# Mutating a nanobody against a bacterial YCII-related domain-containing protein

The starting design is a 112-residue nanobody that lies against its target, a bacterial YCII-related domain-containing protein, using framework residues and all three CDR loops. All structures and binding outcomes here are computational estimates, not measurements.

Target: MWYLVLSRPLVAREQMMGSLDDHLAWMRSQHDASNVLFSGPTADHSMGIYVIRATSREEAQTVADSDPFHSLGFRNYEMLDWEVHQVMGAGPFSSGEMAFRREMAGGAVT

Starting nanobody: EVQLVESGGGLVQAGGSLRLSCVASGITISNSRTAWYRQPPGNERDWVATIFNGKLKYADSVKGRFTVSRDNAKNTLYLQMNSLEPEDTATYYCWDGKKNIWGQGTLVTVSS

Here is the predicted structure of the unmutated complex.
């Protein structure tokens, strides 16, 4: 299952900047471990967005809670259970596309 | 109705101590990320301290002087503030991350 994280600041940007390196290192480790698929800010920088691959919402919440920006109280997040039906280059639900989605998503696709 | 209500703020001289309380109702805070923030007059809100899963974290500006704790039986978050400085003057808010709710705040004024 995919979990969309919408992360918003609780404090001014200046206070977060002292922990930016810790957050980026954490994010790199999540990408390396294949826990996070995509990550980045919105263009206006009002929000951080990332997509977690997990077997349950509780597991995804554990990942999001471990973000230094969340654990240090600089940001809070909203989490959406996201059913990803299409990926660029993967069209409607052919048997090959369903097998591909199942492998990429850990076996949970429609 | 979910509420967080802060108390214990007031006027104190530099070097003094205060203990702030945040009583939660309508939620159980024992498994929540709960935290203290402060907003100095004319400035933006700053993070102060967090308690989550038995771990305590503090902003560098208060480390060694402030202690966050939680009494789960009373559903209450505390902030013990020692060695207060004029720079600690602010409205102090408690926050619960499970419901993303804020208290109304309690004013702390530290005079020199």
């Amino acid at each position: 299952m995919w979990y969309l994280v919408l992360s918003r600041p609780l404090v001014a940007r200046e206070q977060m900047m002292g922990s930016l390196d810790d957050h980026l290192a954490w994010m790199r480790s999540q990408h390396d471990a294949s826990n996070v698929l995509f990550s980045g800010p919105t263009a206006d920088h009002s929000m951080g967005i990332y997509v977690i691959r997990a077997t349950s919402r509780e597991e995804a919440q554990t990942v999001a809670d471990s973000d230094p920006f969340h654990s240090l109280g600089f940001r809070n997040y909203e989490m959406l259970d996201w059913e990803v039906h299409q990926v660029m280059g993967a069209g409607p639900f052919s048997s090959g596309e369903m097998a591909f989605r199942r492998e990429m998503a850990g076996g949970a696709v429609t | 109705e979910v509420q967080l209500v802060e108390s214990g703020g007031g006027l104190v001289q530099a070097g003094g101590s205060l203990r702030l309380s945040c009583v939660a109702s309508g939620i159980t805070i024992s498994n929540s990320r709960t935290a203290w923030y402060r907003q100095p007059p004319g400035n933006e809100r700053d993070w102060v301290a967090t308690i989550f899963n038995g771990k305590l974290k503090y902003a560098d500006s208060v480390k060694g002087r402030f202690t966050v704790s939680r009494d789960n039986a009373k559903n209450t978050l505390y902030l013990q503030m020692n060695s207060l400085e004029p720079e600690d003057t602010a409205t102090y808010y408690c926050w619960d991350g499970k419901k993303n709710i804020w208290g109304q705040g309690t004013l702390v004024t530290v005079s020199s």

Numbering is sequential along each chain, not by an antibody scheme. The nanobody's framework residues Tyr37 and Trp47 together cover target Leu10, Val11 and Leu72 through Phe74. In CDR1, Arg33 forms a salt bridge with target Asp65. CDR2 meets target Asp65 and Leu72, while CDR3 reaches target Leu10 and Asn76.

Each mutant is made from and compared with the baseline, the best nanobody so far.

## 1. Positions 52 and 95

This mutant has leucine in place of Phe52, which rests on target Asp65, and phenylalanine in place of Trp95, which touches target Leu10 and Asn76. Predicted affinity increases greatly, and both mutations enter the baseline.

The smaller side chains keep those contacts, and nanobody Gly97 gains a backbone hydrogen bond to target Asn76. Nanobody Arg33 trades target His70 for Tyr77. Less bulk may let the loops settle better, though this mutant cannot separate the two effects.

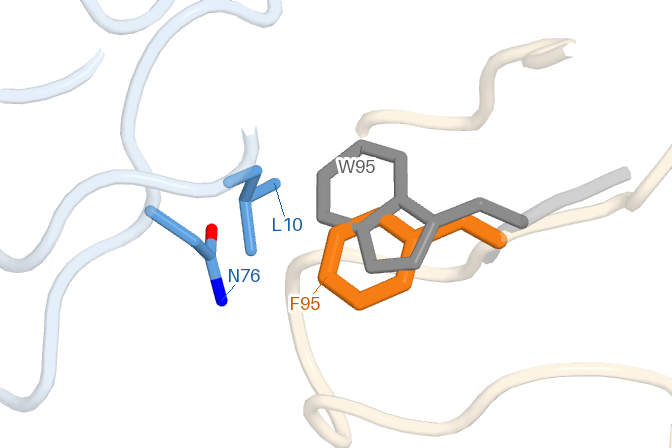
Phenylalanine (orange) in place of Trp95 (gray), with target Leu10 and Asn76 (blue). These views use one predicted model apiece and draw its polar contacts as dashes; the discussion ignores those that don't recur across predictions.

## 2. Position 95

Valine goes in place of Phe95, whose ring lies against target Leu10 and Asn76. Computed binding goes down sharply, so phenylalanine stays. No reliable binding pose emerges, perhaps because valine is too short to span both target residues.

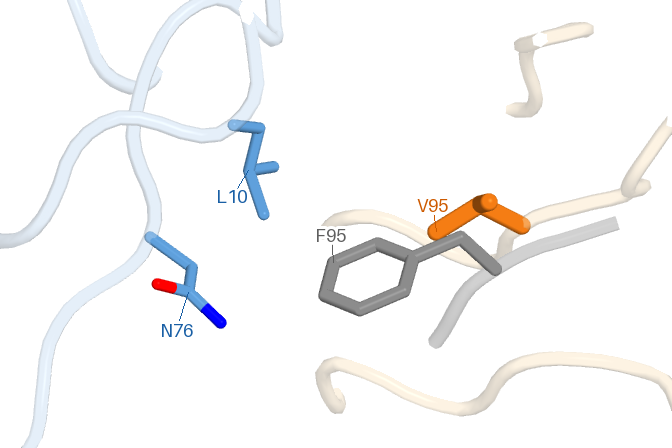
Valine in place of Phe95, with target Leu10 and Asn76.

## 3. Positions 50 and 95

Leucine goes in place of both Thr50, which grazes target Ser71, Leu72 and Gly73, and Phe95, the partner of target Leu10 and Asn76. By the model, this mutant is far less likely to bind, and it is dropped. Its placement is uncertain, and either mutation could be responsible.

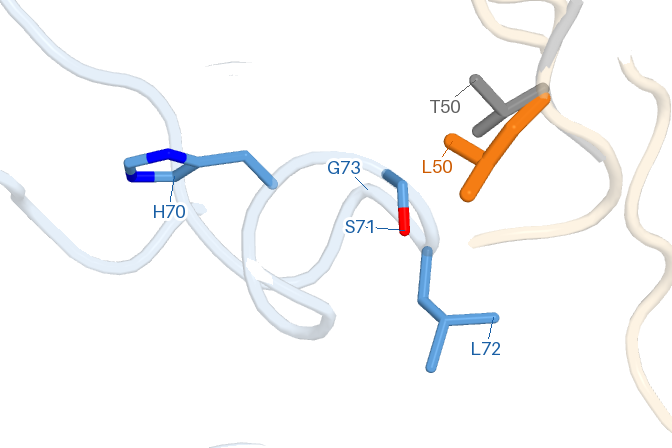
Leucine in place of Thr50, overlaid on the baseline pose beside target His70 through Gly73.

## 4. Position 50

Histidine in place of Thr50 alters a residue that only brushes target Ser71 through Gly73. The mutation is expected to hurt badly and is not kept. The model finds no convincing pose, suggesting that this lightly contacting position has no room for a ring.

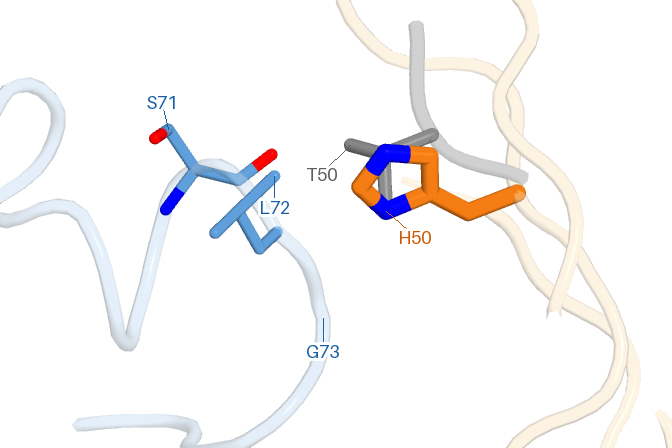
Histidine in place of Thr50, with target Ser71, Leu72 and Gly73.

## 5. Position 52

Here aspartate stands in place of Leu52, which leans on target Asp65. Predicted affinity decreases steeply, and leucine remains. The new carboxylate sits close to that of target Asp65, making charge repulsion the likely cause. Hydrogen bonds from nanobody Arg33 to target Asn76 and from nanobody Asp46 to target Gln15 also disappear.

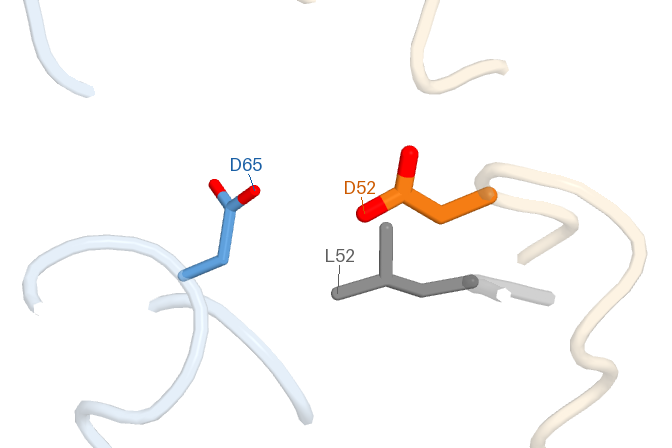
Aspartate in place of Leu52, with target Asp65.

## 6. Position 95

Tryptophan returns in place of Phe95, against target Leu10 and Asn76. Computed binding goes down, leaving the baseline unchanged. The larger ring touches the same residues and nanobody Arg33 regains target His70, but nanobody Asn100 loses its hydrogen bond to target Asn76. This single reversal suggests that phenylalanine fits better and supplies some of the first mutant's gain.

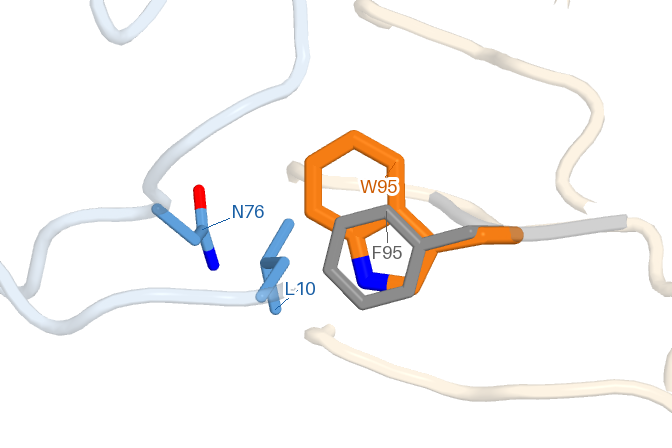
Tryptophan in place of Phe95, with target Leu10 and Asn76.

## 7. Positions 57 and 100

Tyrosine goes in place of Lys57, which hydrogen-bonds to target Ser71 and touches Leu72, and aspartate in place of Asn100, which hydrogen-bonds to target Asn76. The pair is expected to help, and both join the baseline.

Tyr57 lies against target Ser71 and Leu72 without lysine's hydrogen bond, while Asp100 keeps the bond to target Asn76. Nanobody Thr50 now hydrogen-bonds to the backbone of target Ser71. Broader aromatic packing, a charged hydrogen-bond acceptor, or both could explain the gain.

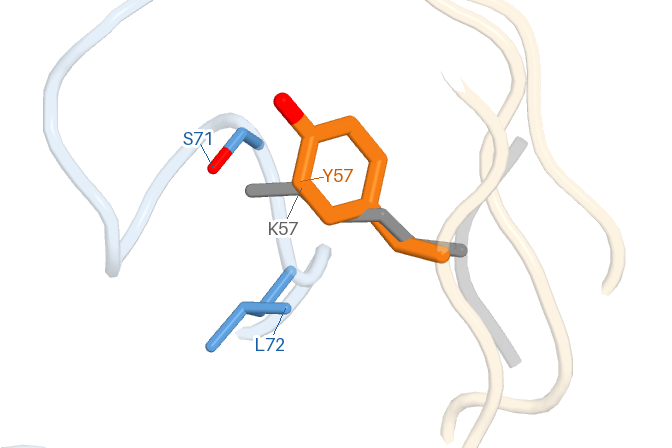
Tyrosine in place of Lys57, with target Ser71 and Leu72.

## 8. Positions 50 and 97

Histidine goes in place of both Thr50, now bonded to target Ser71, and Gly97, whose backbone hydrogen-bonds to target Asn76. Predicted affinity decreases greatly, and neither is kept. The complex has no dependable pose. Histidine at 50 already does this alone, so the effect at 97 is unclear.

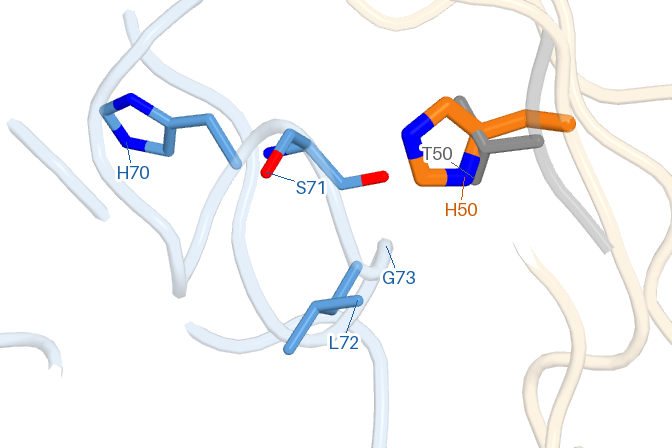
Histidine in place of Thr50, overlaid on the baseline pose beside target His70 through Gly73.

## 9. Positions 95 and 100

This mutant restores tryptophan in place of Phe95, which contacts target Leu10 and Asn76, and asparagine in place of Asp100, which hydrogen-bonds to that same Asn76. The model rates it less likely to bind, so the baseline holds.

Trp95 keeps both contacts, but Asn100 makes no hydrogen bond, and nanobody Trp102 leaves target Leu10. As in mutant 6, the bulkier ring may displace its neighbours.

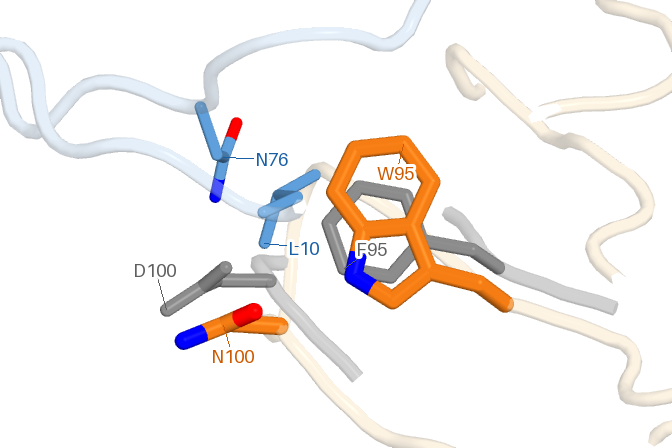
Tryptophan and asparagine in place of Phe95 and Asp100, with target Leu10 and Asn76.

## 10. Positions 52 and 57

Arginine goes in place of Leu52, which touches target Asp65 and Ser71, and glutamine in place of Tyr57, which covers target Ser71 and Leu72. Computed binding falls a long way, and both are discarded.

Arg52 forms a salt bridge with target Asp65, but Gln57 hardly reaches the target and nanobody Thr50 loses its hydrogen bond. The added charge pair apparently cannot offset these losses, though neither mutation is tested alone.

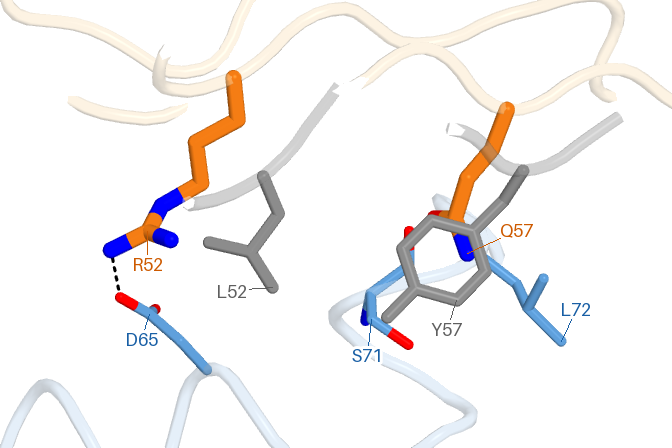
Arginine and glutamine in place of Leu52 and Tyr57, with target Asp65, Ser71 and Leu72.

## 11. Position 50

Tyrosine stands in place of Thr50, a hydrogen-bond partner of the target backbone at Ser71. Binding becomes much less likely, by the model, and threonine stays. No trustworthy pose results, probably because the large ring crowds the target.

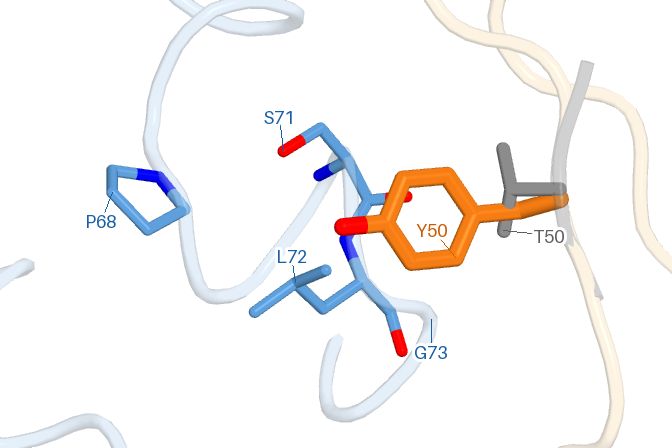
Tyrosine in place of Thr50, overlaid on the baseline pose beside target Pro68 and Ser71 through Gly73.

## 12. Positions 52 and 97

Histidines go in place of Leu52, against target Asp65 and Ser71, and Gly97, bonded through its backbone to target Asn76. Together they are expected to hurt severely and are not retained.

His97 adds packing against target Gly73 and Asn76 and another hydrogen bond to the latter. However, His52 makes no lasting contact, and nanobody Arg33 and Thr50 each lose a hydrogen bond. Losses elsewhere seem to outweigh the local gains.

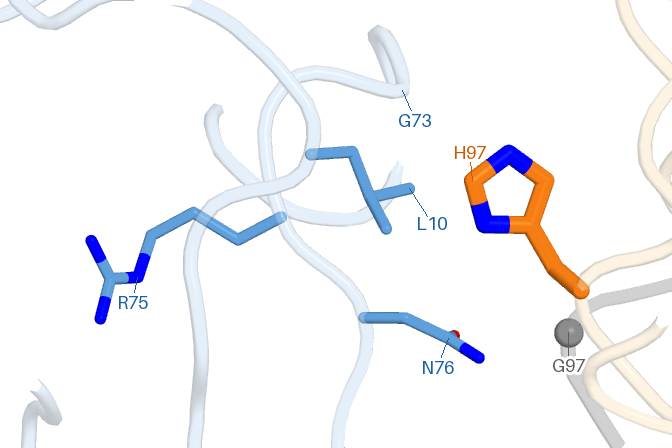
Histidine in place of Gly97, with target Leu10, Gly73, Arg75 and Asn76.

## 13. Position 98

The mutation is histidine in place of Lys98, a CDR3 residue that skims target Gln61. Predicted affinity increases, and this becomes the baseline.

His98 rests against target Gln61 and Asp65 and hydrogen-bonds to the aspartate, against which nanobody Arg33 now also packs. A compact polar ring probably holds this helix surface more steadily than flexible lysine does.

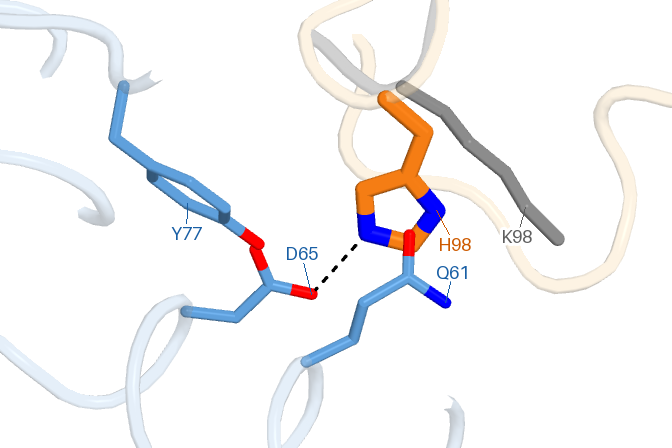
Histidine in place of Lys98, with target Gln61, Asp65 and Tyr77.

## 14. Position 50

Leucine is tried alone in place of Thr50, which touches and hydrogen-bonds to target Ser71. Computed binding drops heavily, so the baseline stands. The model cannot place the nanobody with confidence. Leucine lacks the hydroxyl and, like histidine and tyrosine, may be too large.

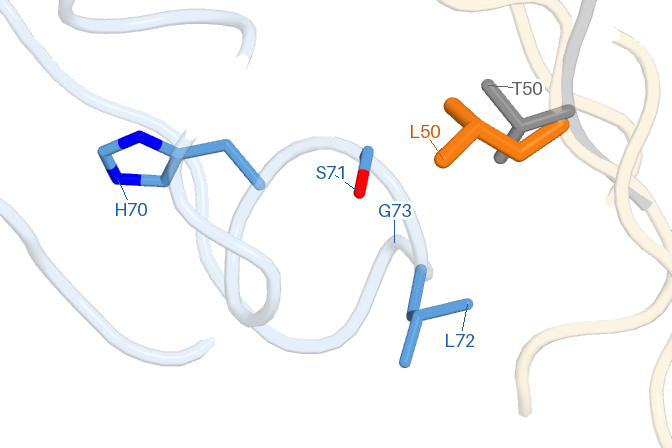
Leucine in place of Thr50, overlaid on the baseline pose beside target His70 through Gly73.

## 15. Position 97

Serine goes in place of Gly97, whose backbone hydrogen-bonds to target Asn76. A large decrease in predicted affinity follows, and glycine remains. The backbone bond survives, but neighbouring His98 loses its contact with target Gln61 and its hydrogen bond to target Asp65. Even a small side chain may reshape this loop.

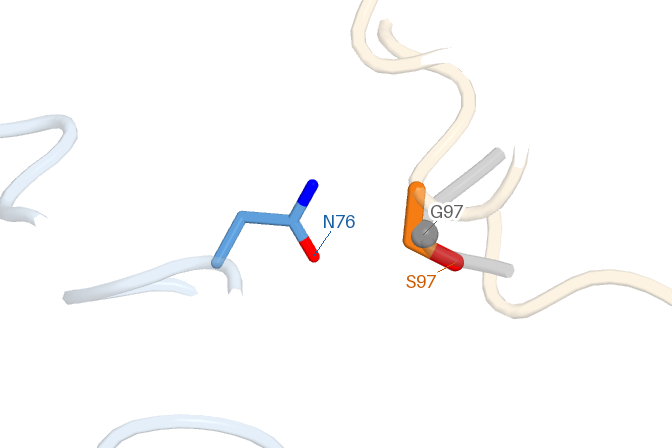
Serine in place of Gly97, with target Asn76.

## 16. Positions 50 and 57

Isoleucine goes in place of Thr50, bonded to target Ser71, and aspartate in place of Tyr57, which lies over target Ser71 and Leu72. The model finds binding far less likely, and neither is adopted. Without a credible pose, contacts cannot show which mutation is responsible.

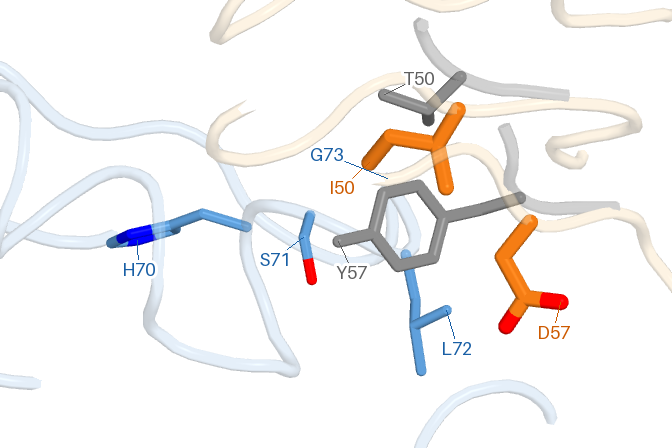
Isoleucine and aspartate in place of Thr50 and Tyr57, overlaid on the baseline pose beside target His70 through Gly73.

## The resulting design

Mutant 13 is the overall best, carrying Leu52, Tyr57, Phe95, His98 and Asp100. Its interface is confidently modelled, and its predicted affinity is far above that of the start.

Final nanobody: EVQLVESGGGLVQAGGSLRLSCVASGITISNSRTAWYRQPPGNERDWVATILNGKLYYADSVKGRFTVSRDNAKNTLYLQMNSLEPEDTATYYCFDGHKDIWGQGTLVTVSS

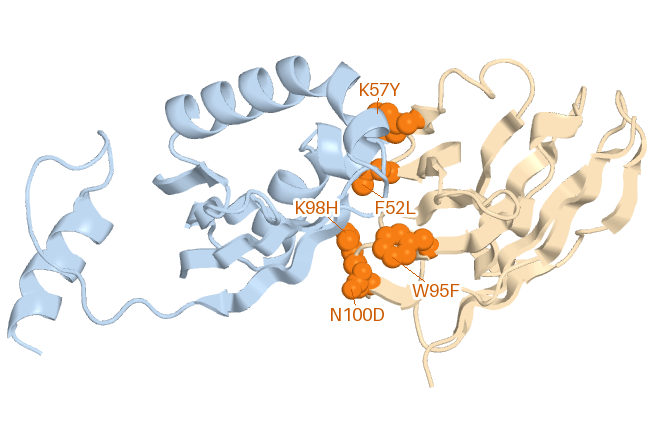
The final complex, with the target pale blue, the nanobody pale orange and mutated side chains as orange spheres.

## What this target wants

The predictions favor aromatic cover for target Leu10 and Leu72 through Phe74. Nanobody Tyr37 and Trp47, never varied, supply much of it. Phenylalanine suits position 95 better than tryptophan or valine, and Tyr57 is favored together with Asp100.

Polar contacts centre on target Asp65, held by nanobody Arg33 and His98, and target Asn76, held by nanobody Arg33, Asp100 and the Gly97 backbone.

On the nanobody, the model also prefers small, hydroxyl-bearing threonine at 50, uncharged leucine at 52 and glycine at 97. It disfavors extra bulk at 50, a negative charge at 52 and a side chain at 97.